Designing a minibinder for the TOC75-3 POTRA domain

The target is the POTRA domain of chloroplastic TOC75-3 from Arabidopsis thaliana.

Target sequence: DITQLVIQFQDKLGNVVEGNTQVPVVRRELPKQLRQGYVFNIEAGKKALSNINSLGLFSNIEVNPRPDEKNEGGIIVEIKLKEL

Starting binder sequence: MSESELARRQMKEIYKEVMRRVKDKKKRKKAKRLYKKILKNFKLYVKKGDKAGYFESHRDILALLQL

Predicted complex (target, then binder):
Amino acid sequence: DITQLVIQFQDKLGNVVEGNTQVPVVRRELPKQLRQGYVFNIEAGKKALSNINSLGLFSNIEVNPRPDEKNEGGIIVEIKLKEL
Amino acid sequence: MSESELARRQMKEIYKEVMRRVKDKKKRKKAKRLYKKILKNFKLYVKKGDKAGYFESHRDILALLQL
């Protein structure tokens, strides 16, 4: 199950930056199935990519599911974004 | 249908969609290589419980969509 969703902005070198896009703008594009308590699903990730791409604000979007080391069986979904 | 069977089907449908859309010869070759790696990693998860195989295959199939 998804235990955490992380929205992270990156510069062209991959460094974490604060970004100019407001986080809620991105969060609103995520399907409900990418929220805490849902089972991670490829279709939800695909929908998120489509919706976020439609904003036209990003040169790169990565959806990265990874293990939540603090919660056995938990998944952290990272949304990594490079602004235009 | 099991979760692993559903995921494998979804990966195949994504690959088909990408190959229908992408026409550039170099990008198509890259997509084929990446998809083979995705399936290998997913199989390691399914057959041997390799959790890294799960996460890598799921990250990579979504990256494949953006070729």

All structures and binding outcomes here are computational predictions, and none has been measured.

Q: What happens with E3→F, L6→N, M11→F and I14→W in the binder's first helix?

A: The result is a large predicted loss, so the starting design remains the running best. Originally M11 rests on target I42, while E3, L6 and I14 only graze the target. The mutant cannot be placed reliably. Bulky rings at 11 and 14 may crowd the interface, but no single change can be blamed.

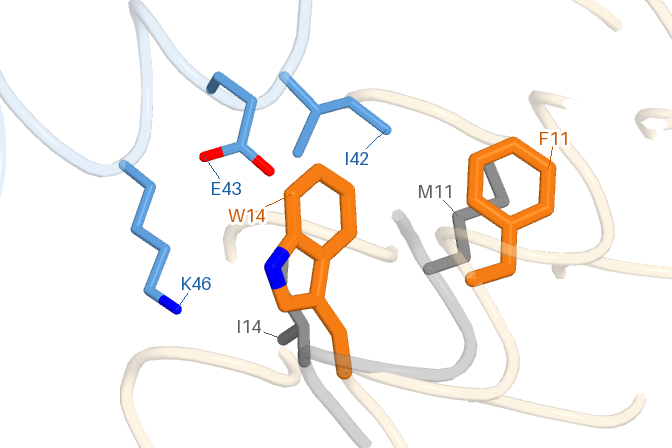
I14→W and M11→F beside target I42, E43 and K46, with old side chains gray, new ones orange and target residues blue. These views use one predicted model apiece and draw its polar contacts as dashes; a bond that most other predictions lack is treated as absent in the text.

Q: How does Q10→F fare together with F55→V, R59→H and L65→E in the third helix?

A: The calculation strongly disfavors them, and they are dropped. Binder F55 had covered target P65, R66, P67 and I75, while Q10, R59 and L65 met target I42, N64 and K46, respectively. The new binding geometry is uncertain, though valine is plausibly too small to replace a ring across that largely nonpolar patch.

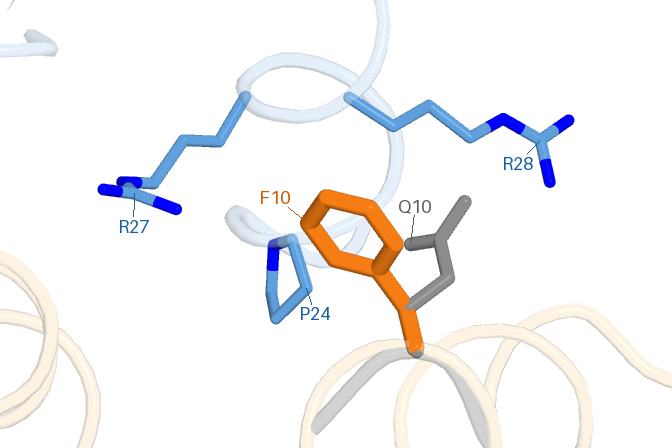
Q10→F with target P24, R27 and R28, the old binder overlaid on the new pose.

Q: What about Q10→H, R59→I and L62→Y?

A: This mutant is predicted to bind far worse and is discarded. Besides altering the partners of target I42 and N64, it replaces a leucine nestled among target G45, K46, L49 and V63. Tyrosine may be too large and polar there, but without a dependable model of the complex that remains a guess.

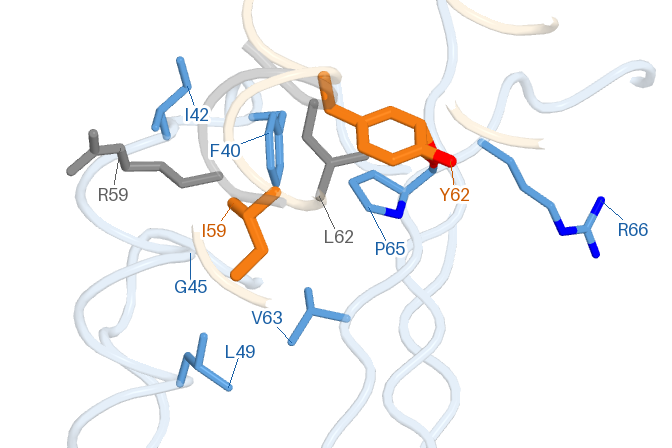
L62→Y and R59→I with target G45, L49, V63 and P65, the old binder overlaid on the new pose.

Q: What does L65→G do near the end of the third helix?

A: It is computed to be favorable, and this mutant becomes the running best. Leucine lay against target K46, whereas glycine makes no lasting contact, and binder E17 also loses its salt bridge to that lysine. These lost contacts do not explain the gain.

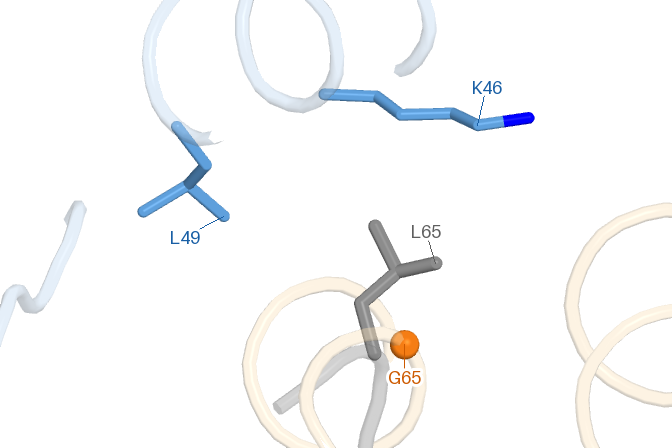
L65→G beside target K46 and L49.

Q: With G65 in place, what comes of E3→P, I14→V, F55→Y and Q66→M?

A: They are predicted to be very harmful, and none is kept. P3 loses a faint contact with target V39. The shorter V14 leaves target K46 and only brushes I42, while Y55 retains phenylalanine's partners. M66 stays on target L49 and reaches N53 but cannot make glutamine's hydrogen bond to the target I61 backbone. Binder L62 also slips off target L49.

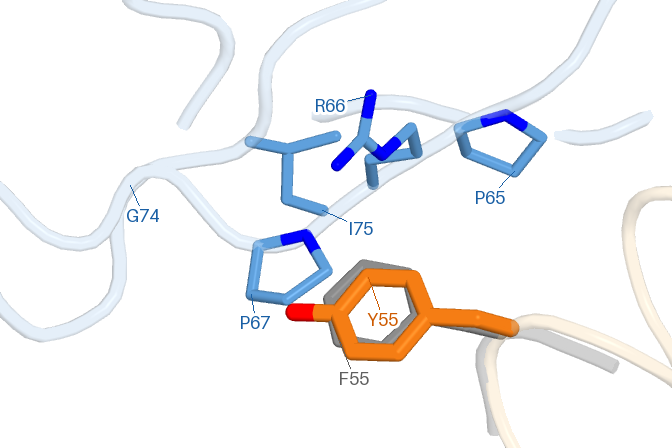
F55→Y against target P65, R66, P67 and I75.

Q: How do Q10→M, R59→M and Q66→E compare with the running best?

A: They bring a large predicted loss and are set aside. The old residues touched target I42, N64 and L49, with Q66 also bonding to the target I61 backbone. No trustworthy arrangement emerges for the mutant. Removing a positive charge and adding a negative one near target E62 could contribute.

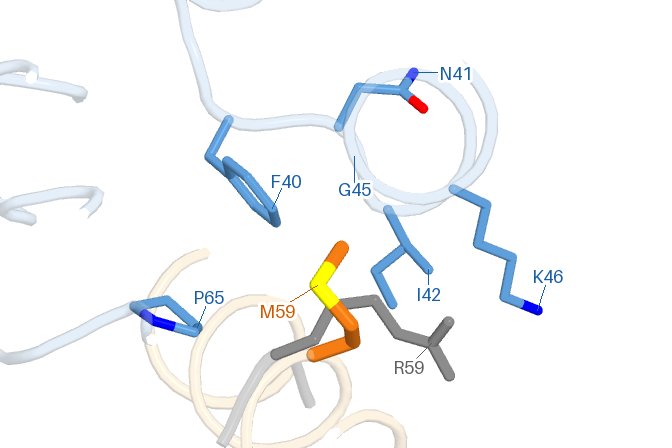
R59→M with target F40, I42, K46 and P65, the old binder overlaid on the new pose.

Q: What follows from A7→W, Q10→M and H58→V?

A: The combination is computed to be highly unfavorable and is rejected. All three original residues meet target I42, A7 only lightly, and H58 also lies against target F40. The mutant's placement is unresolved. Valine may cover this hydrophobic pair less well than the flat histidine ring.

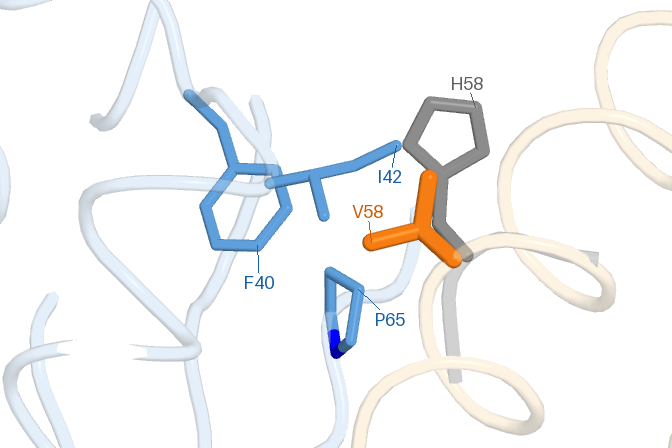
H58→V near target F40, I42 and P65.

Q: What if the third helix receives F55→Y, A63→Q and Q66→M?

A: Predicted binding is worse, so the running best stands. Y55 keeps the same neighbors, and M66 again trades a hydrogen bond for contact with target N53. Unlike alanine, Q63 reaches the target, bonding to its I61 backbone and joining binder R59 against target E62. Extra contacts evidently do not guarantee a predicted gain.

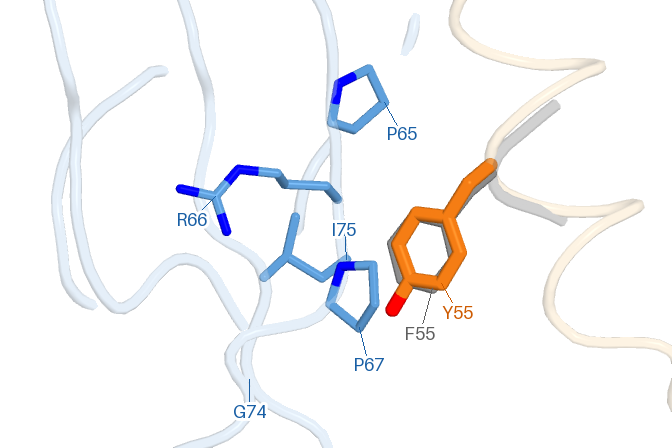
F55→Y beside target P65, R66, P67 and I75.

Q: What does Q66→M do alone?

A: It is predicted to be harmless but offers no clear gain, and is not adopted. Both side chains touch target L49. Methionine's added packing on target N53 may roughly offset the lost backbone hydrogen bond.

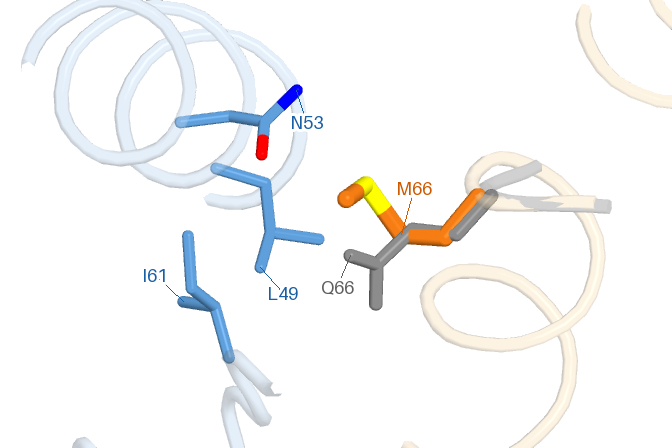
Q66→M among target L49, N53 and I61.

Q: And E3→P, F55→Y and Q66→M together?

A: The calculation disfavors the trio, leaving the running best unchanged. P3 lets go of target V39, Y55 holds its patch, and M66 meets target L49 and N53. The earlier mutant that also carried I14→V fared far worse, suggesting that isoleucine's extra bulk matters in this setting.

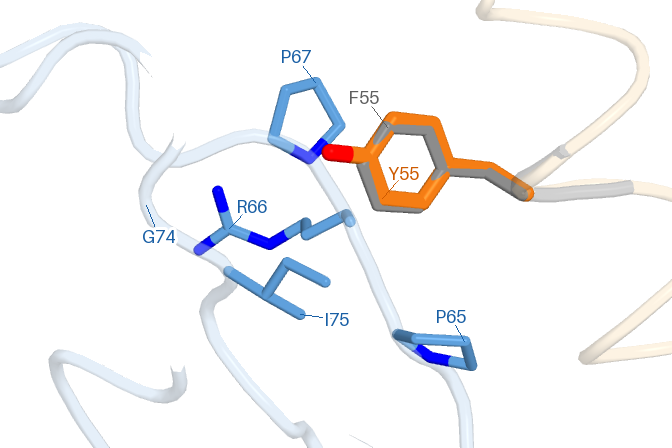
F55→Y facing target P65, R66, P67 and I75.

Q: How does F55→Y behave by itself?

A: It gives a slight predicted loss and is not retained. Either ring covers target P65, R66, P67 and I75. The added hydroxyl may carry a small cost near this mostly nonpolar surface, although the contacts show no difference.

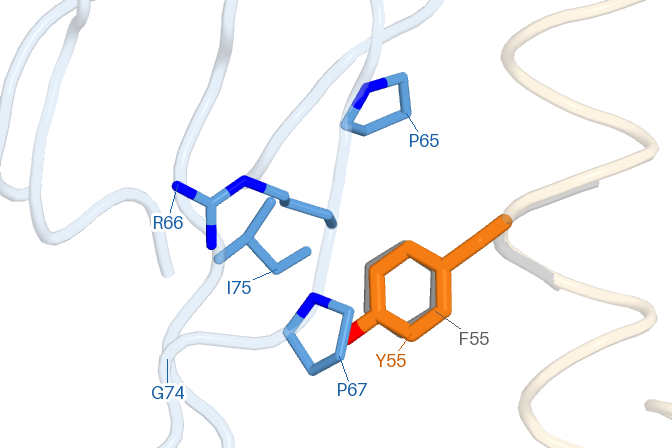
F55→Y with target P65, R66, P67, G74 and I75.

Q: What results from combining E3→P, R21→K, F55→Y and Q66→M?

A: This set is computed to be unfavorable and is dropped. Neither residue at first-helix position 21 engages the target, and the other changes repeat their earlier contacts. Binder E17 regains its salt bridge to target K46, but that does not rescue the mutant.

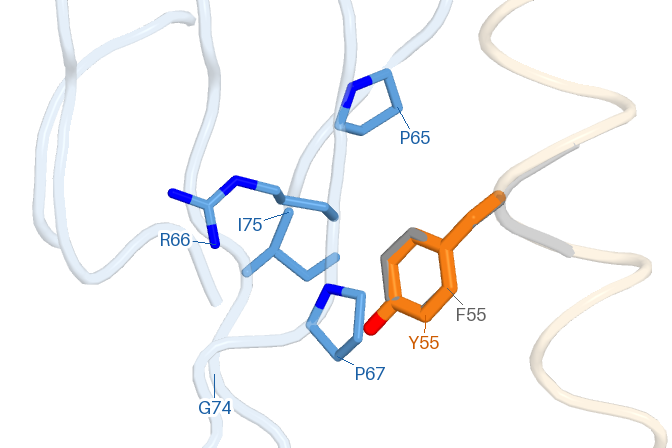
F55→Y alongside target P65, R66, P67 and I75.

Q: What about E3→P, F55→Y and Q66→M with K48→A in the second helix?

A: This mutant is predicted to bind slightly better, and all four changes enter the running best. K48→A alone separates it from the disfavored trio, yet neither residue at 48 has a steady target contact. Y55 now meets target F40, P65 and I75, binder A52 takes over target P67, and binder R59 reaches target E62. Meanwhile binder I14 leaves target K46, and binder Y54 leaves target I75. Alanine may act indirectly by letting the helices settle differently.

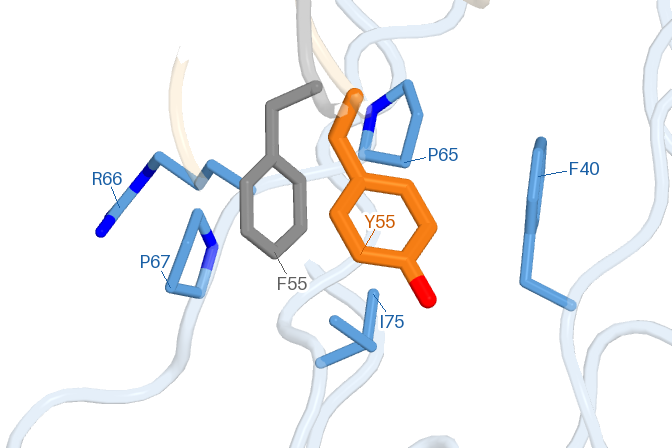
F55→Y among target F40, P65, R66, P67 and I75.

Q: How does this design respond to A7→M, Q10→W, I61→F and M66→L?

A: The changes are strongly disfavored by the calculation and discarded. Binder A7, Q10 and I61 had gathered around target I42, with Q10 also touching target E43, while M66 met target L49 and N53. The mutant finds no convincing fit, perhaps because three enlarged side chains compete for the space around I42.

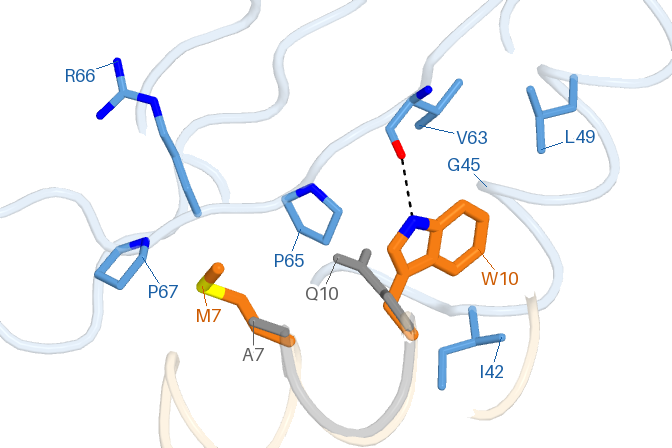
Q10→W and A7→M with target I42, G45, L49 and P65, the old binder overlaid on the new pose.

Q: What is the effect of A52→K early in the third helix?

A: It is computed to be neutral, so alanine stays. Both residues touch target P67, and lysine's length and charge find no further partner.

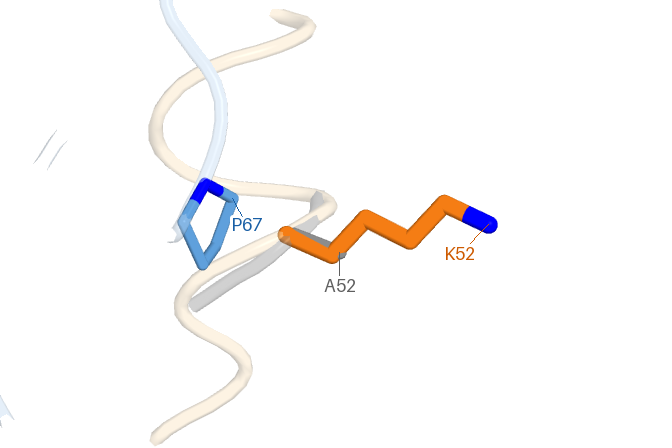
A52→K beside target P67.

Q: What happens with K16→E, A63→Q and G65→L?

A: Together they are predicted to be helpful, making a new running best. Q63 hydrogen-bonds to target N60 and the I61 backbone and leans on E62, where alanine had no steady contact. An amide suits such a strand because it both donates and accepts hydrogen bonds. L65 returns to target K46, as does the salt bridge from binder E17, while first-helix position 16 stays off the interface.

Elsewhere, binder M66 shifts from target N53 to N60, binder I61 and L62 lose target I42 and L49, respectively, and binder E13 approaches the like-charged target E43. No change earns sole credit. Since removing L65 was favored earlier, its value may depend on its surroundings.

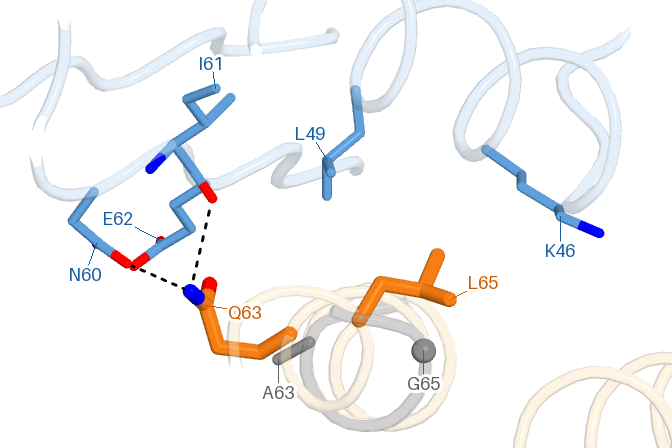
A63→Q and G65→L with target K46, L49, N60, I61 and E62.

Q: How do L34→K and L44→K in the second helix fare with M66→Q?

A: They produce a predicted loss and are not kept. Q66 bonds to the target I61 backbone but gives up methionine's packing on target L49 and N60. Binder Q63 loses its own bond to that backbone, so the glutamines may compete. Positions 34 and 44 stay clear of the target, though lysines there could weaken the binder's fold. It is not enough that binder K51 bonds to the target G73 backbone, binder L62 regains target L49, and the close pairing of like charges disappears.

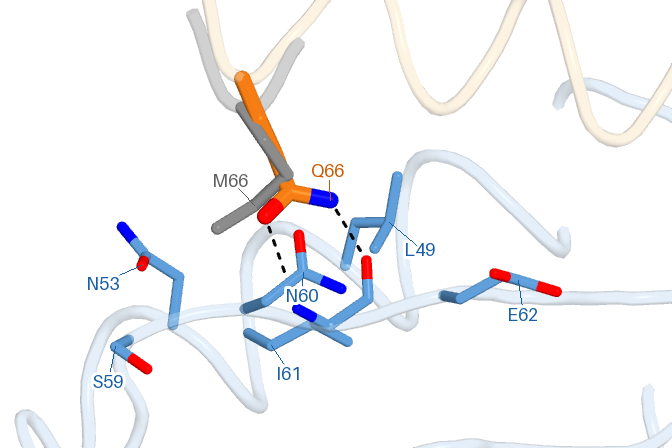
M66→Q near target L49, N53, N60 and I61.

Q: What does A52→K do now that E16, Q63 and L65 are present?

A: Predicted binding is about the same, and the running best is retained. Lysine touches target P67 as alanine does, and a new contact between binder L62 and target I42 brings no evident benefit.

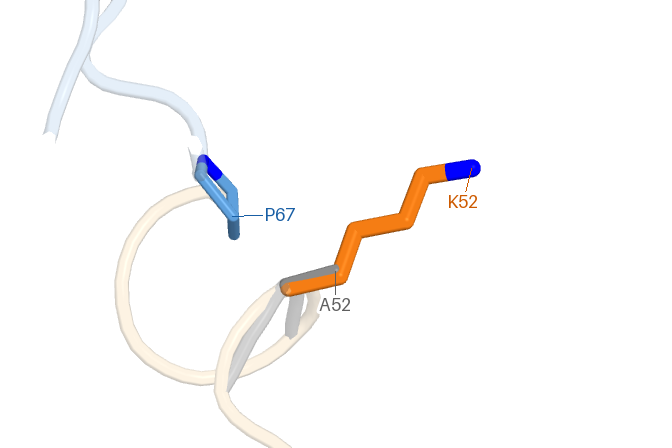
A52→K next to target P67.

The best design overall carries E3→P, K16→E, K48→A, F55→Y, A63→Q and Q66→M. It is predicted to bind far better than the starting design, with a confidently modelled interface.

Final sequence: MSPSELARRQMKEIYEEVMRRVKDKKKRKKAKRLYKKILKNFKLYVKAGDKAGYYESHRDILQLLML

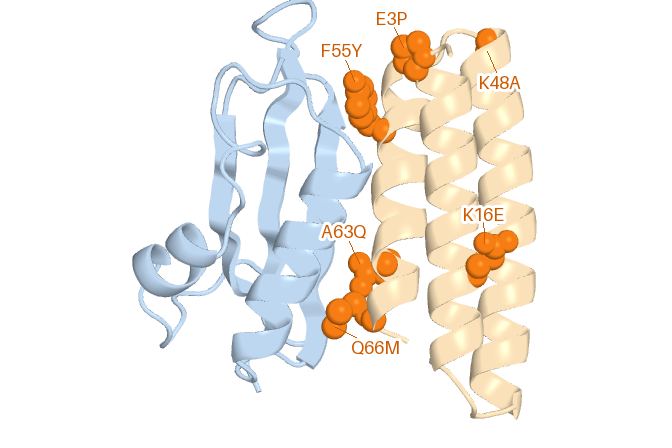
The final complex, with the target pale blue, the binder pale orange and side chains that differ from the start as orange spheres.

The predictions favor a binder whose third helix carries most of the interface. That means an aromatic ring at 55 against target P65 and I75, histidine at 58 over target F40 and I42, and leucine at 62 against target G45, K46 and V63. Along the target strand, the favored design uses long polar side chains, with R59 at target E62 and N64, and Q63 hydrogen-bonding to target N60 and I61. Nonpolar M66 and L65 cover target L49 and K46. From the first helix, Q10 and M11 meet target I42, and acidic E17 pairs with target K46. Position 52 accepts alanine or lysine.

The calculations argue against adding bulky rings around target I42, shrinking binder positions 14, 55 or 58 to valine, and putting glutamate at 65 or 66, although each warning comes from mutants with several changes. They also favor judging changes in context: tyrosine at 55 is slightly disfavored alone and methionine at 66 is neutral, yet both belong to the best predicted design.